Scientist: The target is a DUF3221 domain-containing protein from Sporosarcina, and the binder is a nanobody.
Target sequence: MDGRGSYTVSTDIITGVIEIGHDFLKTGQQKKLEKQFPDYALNFKQDGRMVAEPGQSAIIKPKENETKTPAEEGGFVLETSDGSFFVAGGTEGATDYSFPEANQLTVGRRVRVEATGGIAESYPAQGAAKFVEILPDYHPVNAVLSESQAVAKAIQQNTRDFIVIEKVRYEATRSVWILTLNDERMIEIEDR
Starting nanobody: QVQLQESGGGLVQAGGSLRLSCAASGNISSIGSSGWYRQAPGKEREFVAAILSSGIIDYADSVKGRFTISRDNAKNTVYLQMNSLKPEDTAVYYCASKFGPYWGQGTQVTVSS

Folding the sequences together gives this model.
Amino acid sequence: MDGRGSYTVSTDIITGVIEIGHDFLKTGQQKKLEKQFPDYALNFKQDGRMVAEPGQSAIIKPKENETKTPAEEGGFVLETSDGSFFVAGGTEGATDYSFPEANQLTVGRRVRVEATGGIAESYPAQGAAKFVEILPDYHPVNAVLSESQAVAKAIQQNTRDFIVIEKVRYEATRSVWILTLNDERMIEIEDR
Amino acid sequence: QVQLQESGGGLVQAGGSLRLSCAASGNISSIGSSGWYRQAPGKEREFVAAILSSGIIDYADSVKGRFTISRDNAKNTVYLQMNSLKPEDTAVYYCASKFGPYWGQGTQVTVSS
């Protein structure tokens, strides 16, 4: 299954070569672009999928399930429903996504979302997910809980407040996870 | 923009019943985890009941056994069935969901003795 890795589009203007990162640009489409820009050196690099094949999942799994270094990208899955999920925190604004496979996502896990179209400006924002990349789960060397487990536990313990998590860090000297909410309150989850 | 609209409040005698509704509008696929809160004059807003996206249900001790929360996902609506109402249940009732702590106008419930 070739569903690994979401890629960002990048250009390298320093070398004079235009790199076109693409989700899944077919050969004919690449040739059309070369015809439109004959004076440029184009380098096509496939960075992901444009369209999931029929019967295949639109969830992109990481090469490694866990990492020992804190993740800097993505946002946390804070809620899933049949056909939708809610993401906030990290580098993601609070967004409600429609997504047919939403019930297969794990609450607490970092994801990167590739949207199908525009994101409606609201709080939370509204969009449709084309692909969801599951990012490696941060599990510090001496921690009992992973980042996703700490986030999930915080949500479970605070169901009456409907919390929105913005930041998560592990404090090894105290063996606690510290979660910062969107209203700047902090929640501590003991690492056990 | 998503909006939550409460309805179903009114004046009722003690021992009576009311059914509150919270309808979500806008471009959403699911209302998700939702809850009811209330605020009486001069008091802080307090939790009443919640139904999570998982289906788990939680009630404040003061309403357990008298109130029932439910959800209709096809209508994106959450309900609060309030039975055996007491004067102490008099408050403005608000709903909230994953769309943030929207505290709209709410729906007034008044229970006369």
Structures and outcomes alike are computed here: what ranks a variant is a structure-prediction model's score for the interface, not a laboratory assay.

Scientist: Take K98R first, in the binder's CDR3, numbering each chain sequentially. One positive side chain replaces another. How does it fare against the starting design?

Colleague: It ranks about the same, so the starting design stays the best design so far. There, the binder's K98 forms a salt bridge with the target's D96 and packs against the target's F162. In the variant, R98 forms salt bridges with both E79 and D96 of the target and rests on its F86. Either residue supplies the positive charge that these acids can pair with, which may be why the swap matters so little.

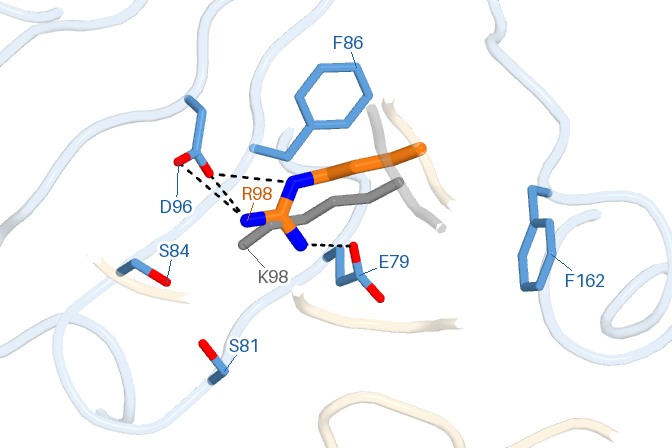
K98R in close-up, with the old side chain in gray, the new one in orange and the target's residues, including E79, D96 and F162, in blue. In every panel, a dashed line is a polar contact in that particular model; a bond that most other predictions lack is treated as absent in the text.

Scientist: Now D58E, in CDR2. The negative charge stays and the side chain gets longer. What happens?

Colleague: This variant ranks worse and is not kept. Binder D58 makes a salt bridge with the target's R160. E58 keeps that salt bridge and even adds a hydrogen bond to the target's T159, while the binder's Y37 gains packing on F162. The contacts therefore don't explain the drop. The extra length may suit this spot less well, but that is only a guess.

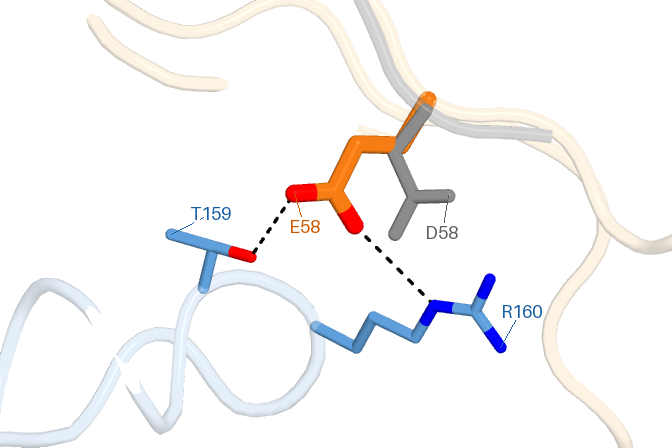
D58E in close-up, with the target's T159 and R160.

Scientist: Next come two mutations together, I28M in CDR1 and Y102L in CDR3. Does the pair help?

Colleague: The pair ranks better, and both mutations carry forward in the new best design so far. Position 28 changes little: I28 sits lightly near the target's Q126, and M28 lies just as lightly near D96 and Q126. The clearer shift is at 102, where Y102 makes only slight contact with the target's Y123, while L102 packs on both Y123 and P124. Elsewhere, the binder's Y37 now packs on F162 and its F99 on F86. Leucine's nonpolar side chain plausibly suits Y123 and P124, but the variant doesn't separate the two mutations.

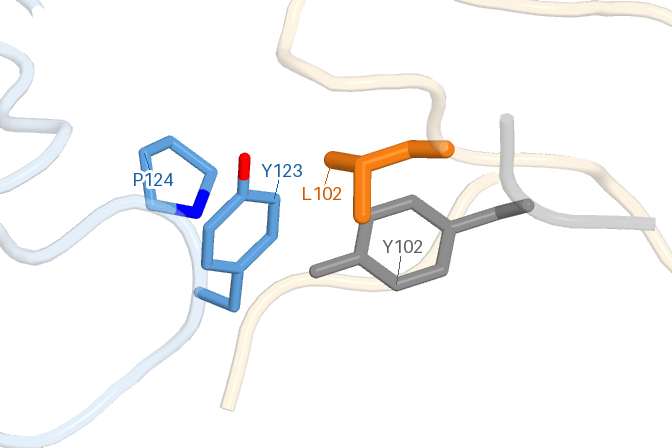
Y102L in close-up, with the target's Y123 and P124.

Scientist: On that design, P101S swaps a CDR3 proline for a small polar residue. Better or worse?

Colleague: Worse, so P101 stays. The proline packs against the target's F162, and S101 makes no lasting contact with the target at all. Serine probably offers too little nonpolar surface to replace what F162 loses.

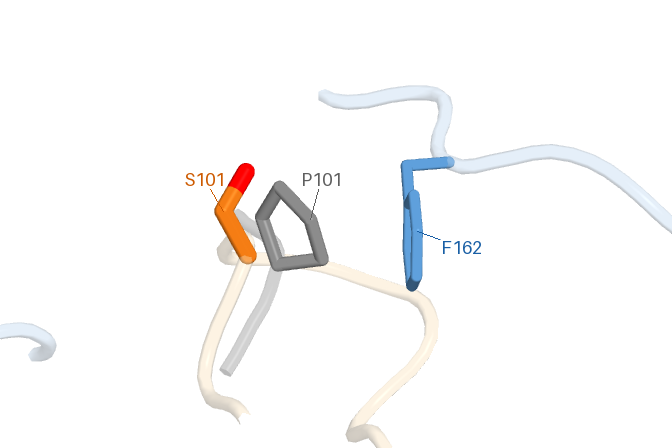
P101S in close-up, with the target's F162.

Scientist: Then a double change in CDR2, S53F/D58T. One mutation adds a large aromatic ring, the other removes a negative charge. What does the prediction say?

Colleague: It ranks far worse, and neither mutation is kept. Before the change, the binder's S53 hydrogen-bonds to the target's E79 and to the backbone of T80. D58 pairs its charge with R160 and hydrogen-bonds to T159. With both replaced, the model no longer places the binder with confidence, so there are no new contacts to read. Threonine can't supply the charge that R160 was paired with, and phenylalanine's side chain can't replace serine's hydrogen bonds. Either loss could matter, and the variant can't say which does.

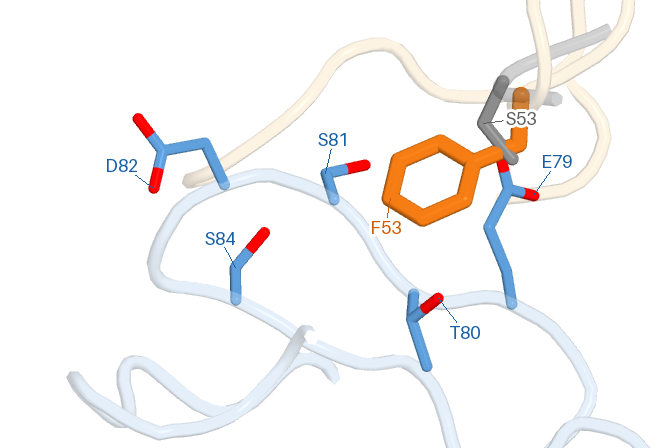
S53F laid onto the earlier design's pose, with target residues including E79, T80 and S81.

Scientist: Staying in CDR2, what about L52S, a smaller and more polar side chain?

Colleague: That ranks far worse as well, and L52 remains. The leucine packs on the target's T159. With serine there, the model again gives no binding pose that can be trusted, so what S52 would touch is unknown. The likeliest reason is the loss of nonpolar bulk.

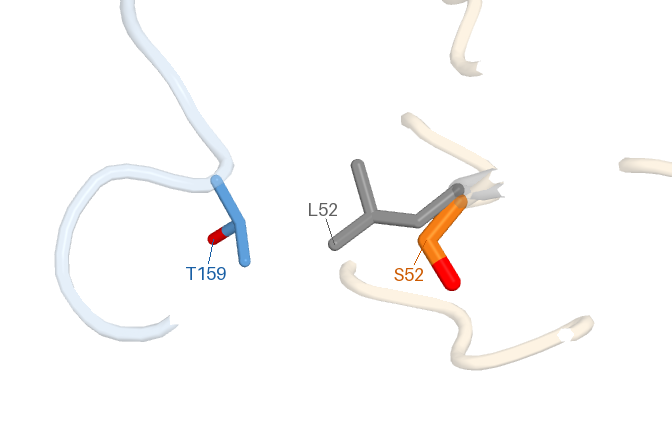
L52S laid onto the earlier design's pose, with the target's T159.

Scientist: M28I/P101S returns position 28 to isoleucine and puts serine at 101 again. Where does that land?

Colleague: It ranks worse, and the best design so far is unchanged. M28 lies lightly against the target's D96 and Q126, and I28 keeps only a light touch on D96. P101 packs on F162, whereas S101 packs on P124 instead. The binder's K98 also gains packing on D96. P101S ranked worse alone too, which fits a role for the proline against F162, but this variant can't apportion the blame.

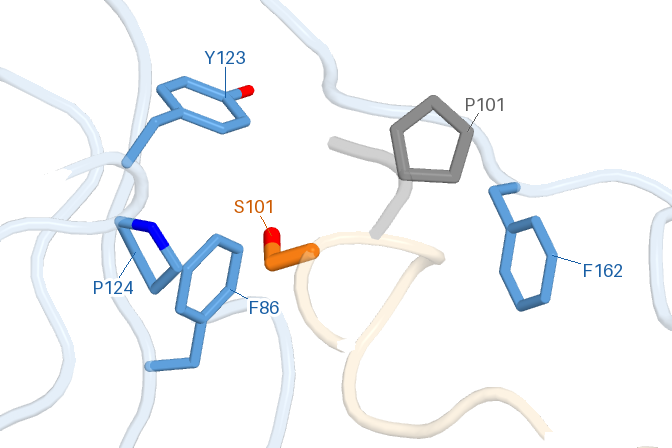
P101S in the M28I/P101S variant, with the target's F86, Y123, P124 and F162.

Scientist: Another pair: S33G in CDR1, which removes a side chain, and Y59W in CDR2, which trades one aromatic for a larger one. How do they do?

Colleague: Together they rank worse, so both positions stay as they were. S33 hydrogen-bonds to the target's E79 through both its backbone and its side chain, and G33 keeps only the backbone bond. At 59, the backbone hydrogen bond to R160 is there with either residue. Two contacts appear elsewhere: binder I56 packs on Q156, and the backbones of K98 and the target's I163 hydrogen-bond. The lost side-chain bond to E79 is a plausible cause, though Y59W could contribute.

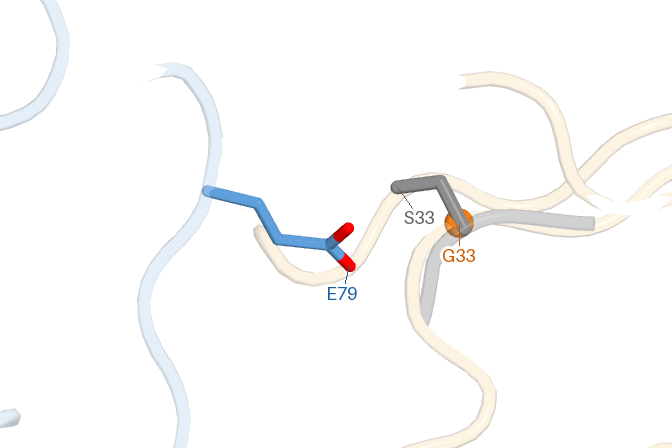
S33G in close-up, with the target's E79.

Scientist: Next door in CDR1, G32Y puts a large aromatic residue where there was no side chain. Does the target have room for it?

Colleague: In the prediction it does. The variant ranks better and becomes the best design so far. G32 only grazes the target's E79 and S81. Y32 packs across E79, S81, S84, F85, F86 and D96, and its side chain hydrogen-bonds to S84, D96 and the backbone of F85. Nearby, N27 gains a backbone hydrogen bond to Q126 and M28 now packs on D96 and P124, while S53 loses its bond to the backbone of T80. Tyrosine probably suits this surface because its ring can lie on the phenylalanines while its hydroxyl meets polar groups.

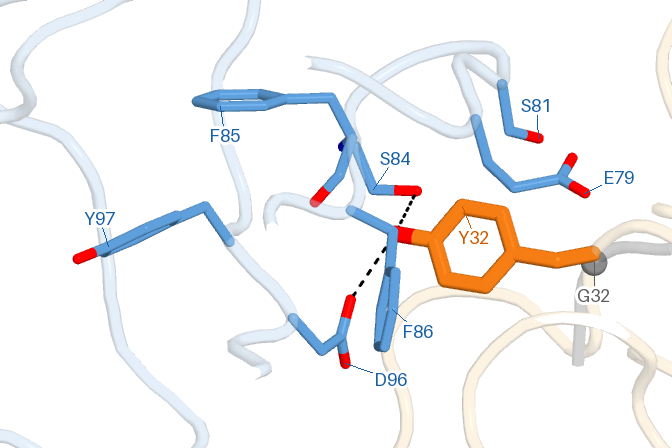
G32Y in close-up, with target residues including E79, S84, F85, F86 and D96.

Scientist: With Y32 in place, M28T makes its CDR1 neighbor shorter and more polar. What is the result?

Colleague: It ranks worse, so M28 stays. The methionine packs on the target's D96 and P124, but T28 makes only a faint contact with S84. Other binder contacts go too: N27's backbone bond to Q126, S30's hydrogen bond to S81 and L102's packing on Y123. A shorter, more polar side chain probably covers less of this surface.

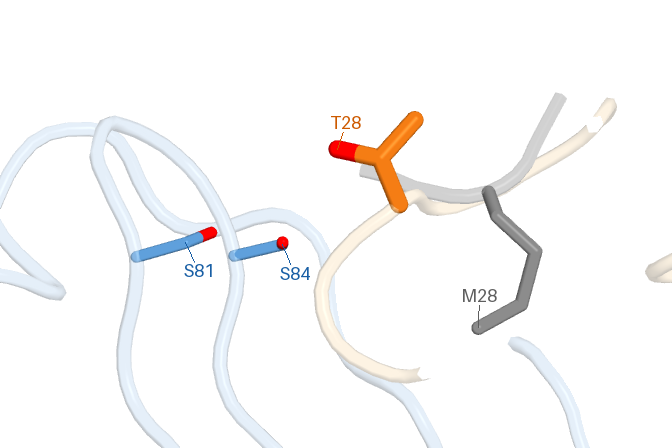
M28T, with the old binder laid onto the new pose and the target's S81 and S84 shown.

Scientist: K98R again, now on the design carrying Y32. Does the new background change the answer?

Colleague: No, it still ranks about the same and isn't adopted. K98 has different contacts by now: its side chain hydrogen-bonds to the backbones of the target's T159 and D161 and packs on T159, and its backbone bonds to that of I163. R98 instead forms a salt bridge with E79, hydrogen-bonds to the backbone of I163 and packs on E79, F86 and F162. M28 gains packing on Q126 and S33 on F162, but W103 loses F162. One set of polar contacts seems to stand in for another.

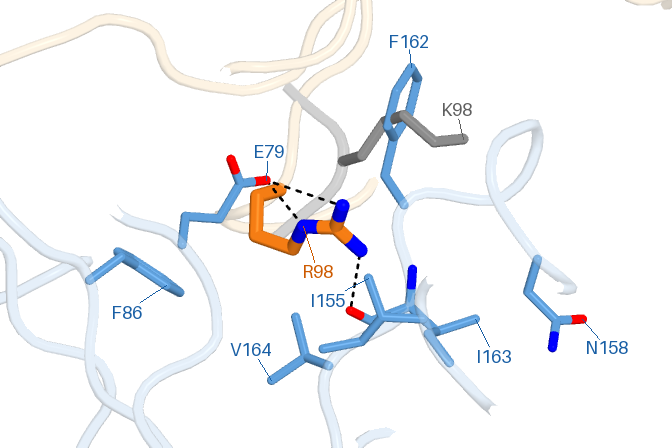
K98R on the design with Y32, with target residues including E79, F86, F162 and I163.

Scientist: K98G is a harsher test, since it removes the side chain altogether. What does that cost?

Colleague: Very little, as the variant ranks about the same, and K98 is retained. Lysine's hydrogen bonds to the backbones of T159 and D161 disappear, and G98 merely brushes the target's F162. Meanwhile Y32 gains packing on T80, and S33 and A50 both gain packing on F162. D58 loses its hydrogen bond to T159, and W103 its packing on F162. The side chain at 98 appears dispensable in this model, perhaps because neighbors make up for it.

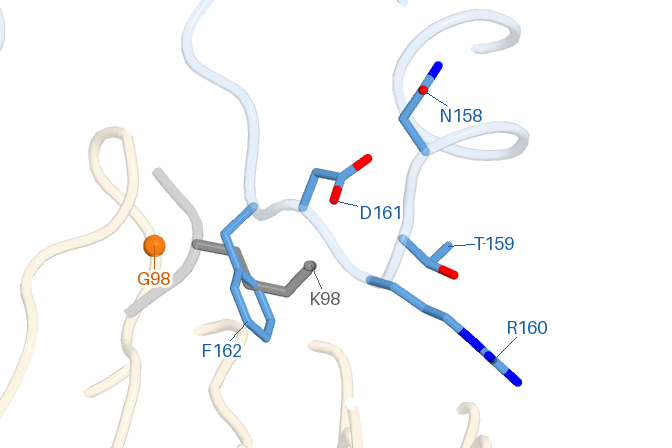
K98G in close-up, with target residues including T159, R160, D161 and F162.

Scientist: Back to position 52 with L52F, which keeps the side chain nonpolar but makes it bulkier and aromatic. How does it rank?

Colleague: Worse, and L52 stays. Both L52 and F52 pack on the target's T159, so the contacts at 52 don't account for the result. Around it, S53 regains its hydrogen bond to the backbone of T80 and G100 gains a backbone bond to Y123. In exchange, N27 loses its backbone bond to Q126, M28 its packing on P124 and S30 its hydrogen bond to S81. The larger ring may fit less comfortably here.

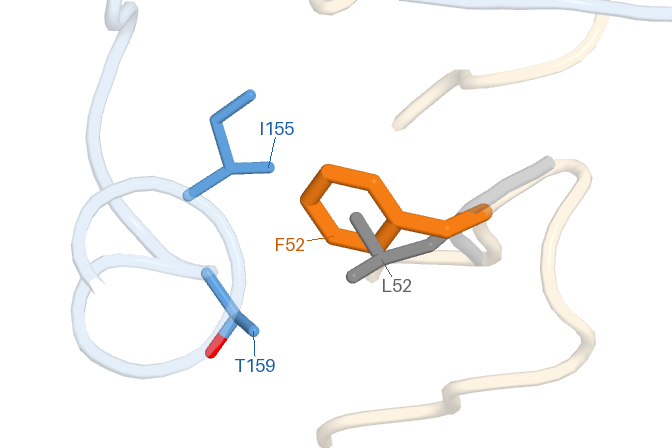
L52F in close-up, with the target's I155 and T159.

Scientist: F99L goes the other way in CDR3, from an aromatic ring to a smaller nonpolar side chain. Gain or loss?

Colleague: A gain: it ranks better and becomes the best design so far. F99 packs on the target's L78, E79, F86 and I155. L99 keeps F86, adds P124 and forms a backbone hydrogen bond to Y123. Y32 gains packing on T80, while M28 gives up D96 and P124. Leucine is still nonpolar enough for F86 and P124, and its smaller size may let the loop settle better.

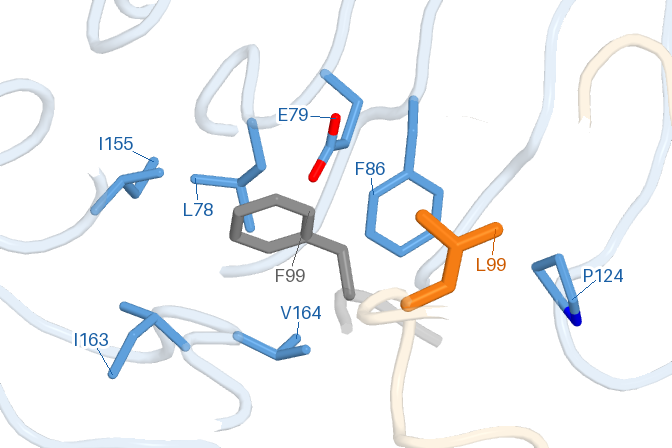
F99L in close-up, with target residues including L78, F86, P124 and I155.

Scientist: On the design with L99, N27S exchanges one small polar CDR1 residue for another. Does it matter?

Colleague: Hardly. It ranks about the same, and N27 stays. The backbone hydrogen bond to the target's Q126 is present with either residue, and S27 adds one from its side chain. That extra bond brings no predicted benefit, perhaps because the backbone already does the main work.

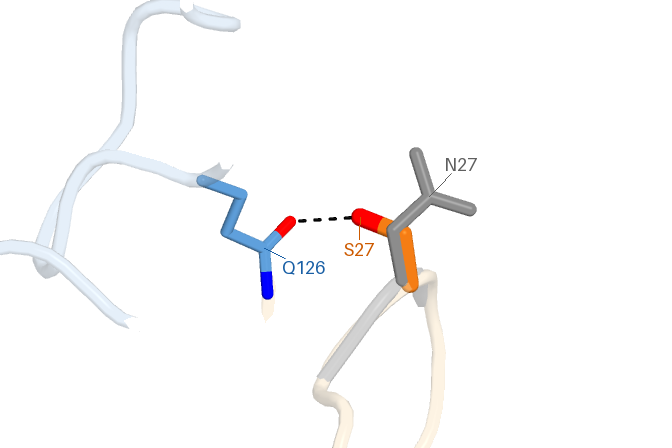
N27S in close-up, with the target's Q126.

Scientist: S33D returns to CDR1 and introduces a negative charge. What then?

Colleague: The variant ranks far worse, and S33 is kept. The serine's backbone and side chain both hydrogen-bond to the target's E79. D33 keeps the backbone bond but brings its own negative charge close to E79, even as it packs on E79 and F162. S53 gains packing on E79, but Y32 loses T80 and D58 loses its packing on T159 and R160. Repulsion between like charges is the likely reason.

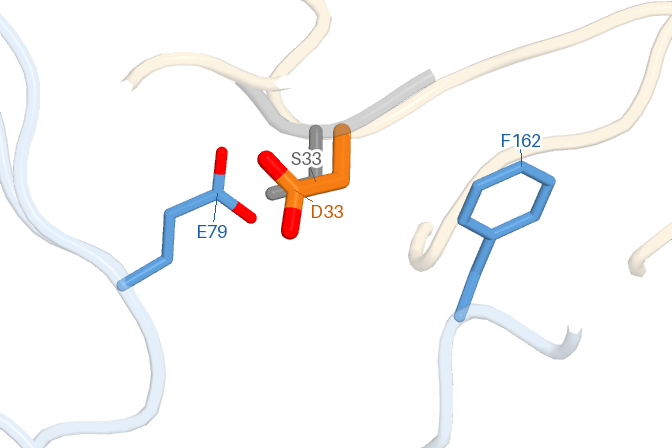
S33D in close-up, with the target's E79 and F162.

Scientist: And K98F, which puts an aromatic ring at the CDR3 position already tried with arginine and glycine?

Colleague: This one ranks worse, so K98 remains. The lysine hydrogen-bonds to the backbones of T159 and D161 and packs on F162. F98 still packs on F162, and its backbone bonds to that of I163, but the side-chain hydrogen bonds are gone. M28 gains P124 and G100 a backbone bond to Y123, while Y32 loses T80 and S84 and L99 loses its backbone bond to Y123. Glycine also lacked lysine's hydrogen bonds and was tolerated, albeit before F99L, so the ring's bulk is the likelier problem.

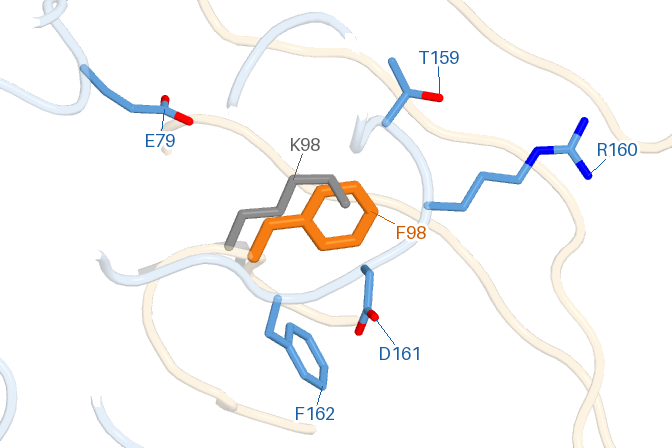
K98F in close-up, with target residues including E79, T159, D161 and F162.

Scientist: So which design comes out on top overall?

Colleague: The one that arrived with F99L. It carries I28M, G32Y, F99L and Y102L, and it is predicted to rank far better than the starting design, with a confidently modelled interface.
Final design: QVQLQESGGGLVQAGGSLRLSCAASGNMSSIYSSGWYRQAPGKEREFVAAILSSGIIDYADSVKGRFTISRDNAKNTVYLQMNSLKPEDTAVYYCASKLGPLWGQGTQVTVSS

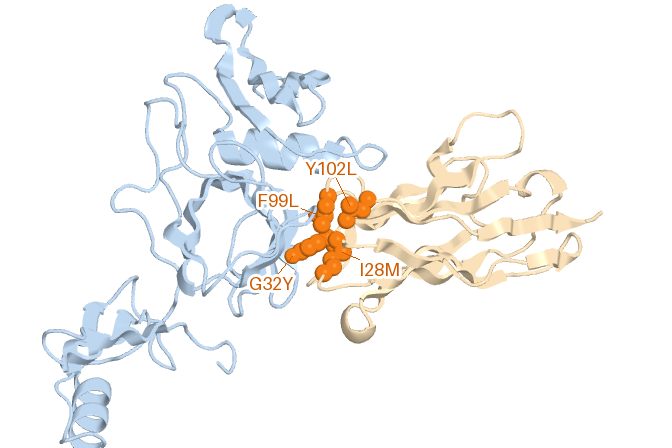
The whole final complex, with the target in pale blue, the binder in pale orange and the side chains that differ from the start as orange spheres.

Scientist: What, then, does this target want from a binder?

Colleague: The predictions favor a large aromatic side chain with a polar end at binder position 32, where tyrosine covers the target's E79 to F86 stretch and D96. At 33 they favor a small, uncharged residue that can hydrogen-bond to E79. Aspartate there is to be avoided, and glycine looks doubtful, though it was tried only alongside Y59W.

In CDR2, position 52 wants leucine's middling nonpolar bulk against T159, since serine ranks far worse and phenylalanine worse. Position 58 favors aspartate opposite R160. Glutamate ranks worse despite keeping the charge, and threonine fails only in company with S53F, which leaves S53's own importance open too.

In CDR3, leucine suits 99, near F86 and P124, and proline suits 101, against F162. Leucine at 102 looks good beside Y123 and P124, but it came in together with I28M. Methionine at 28 is favored over threonine, while its edge over isoleucine was never isolated. Position 98 is forgiving: lysine, arginine and glycine rank about alike, and only phenylalanine hurts. Position 27 accepts asparagine or serine.

Broadly, the predictions favor nonpolar side chains of the right size against F86, P124, T159 and F162, a negative charge facing R160, and no negative charge beside E79.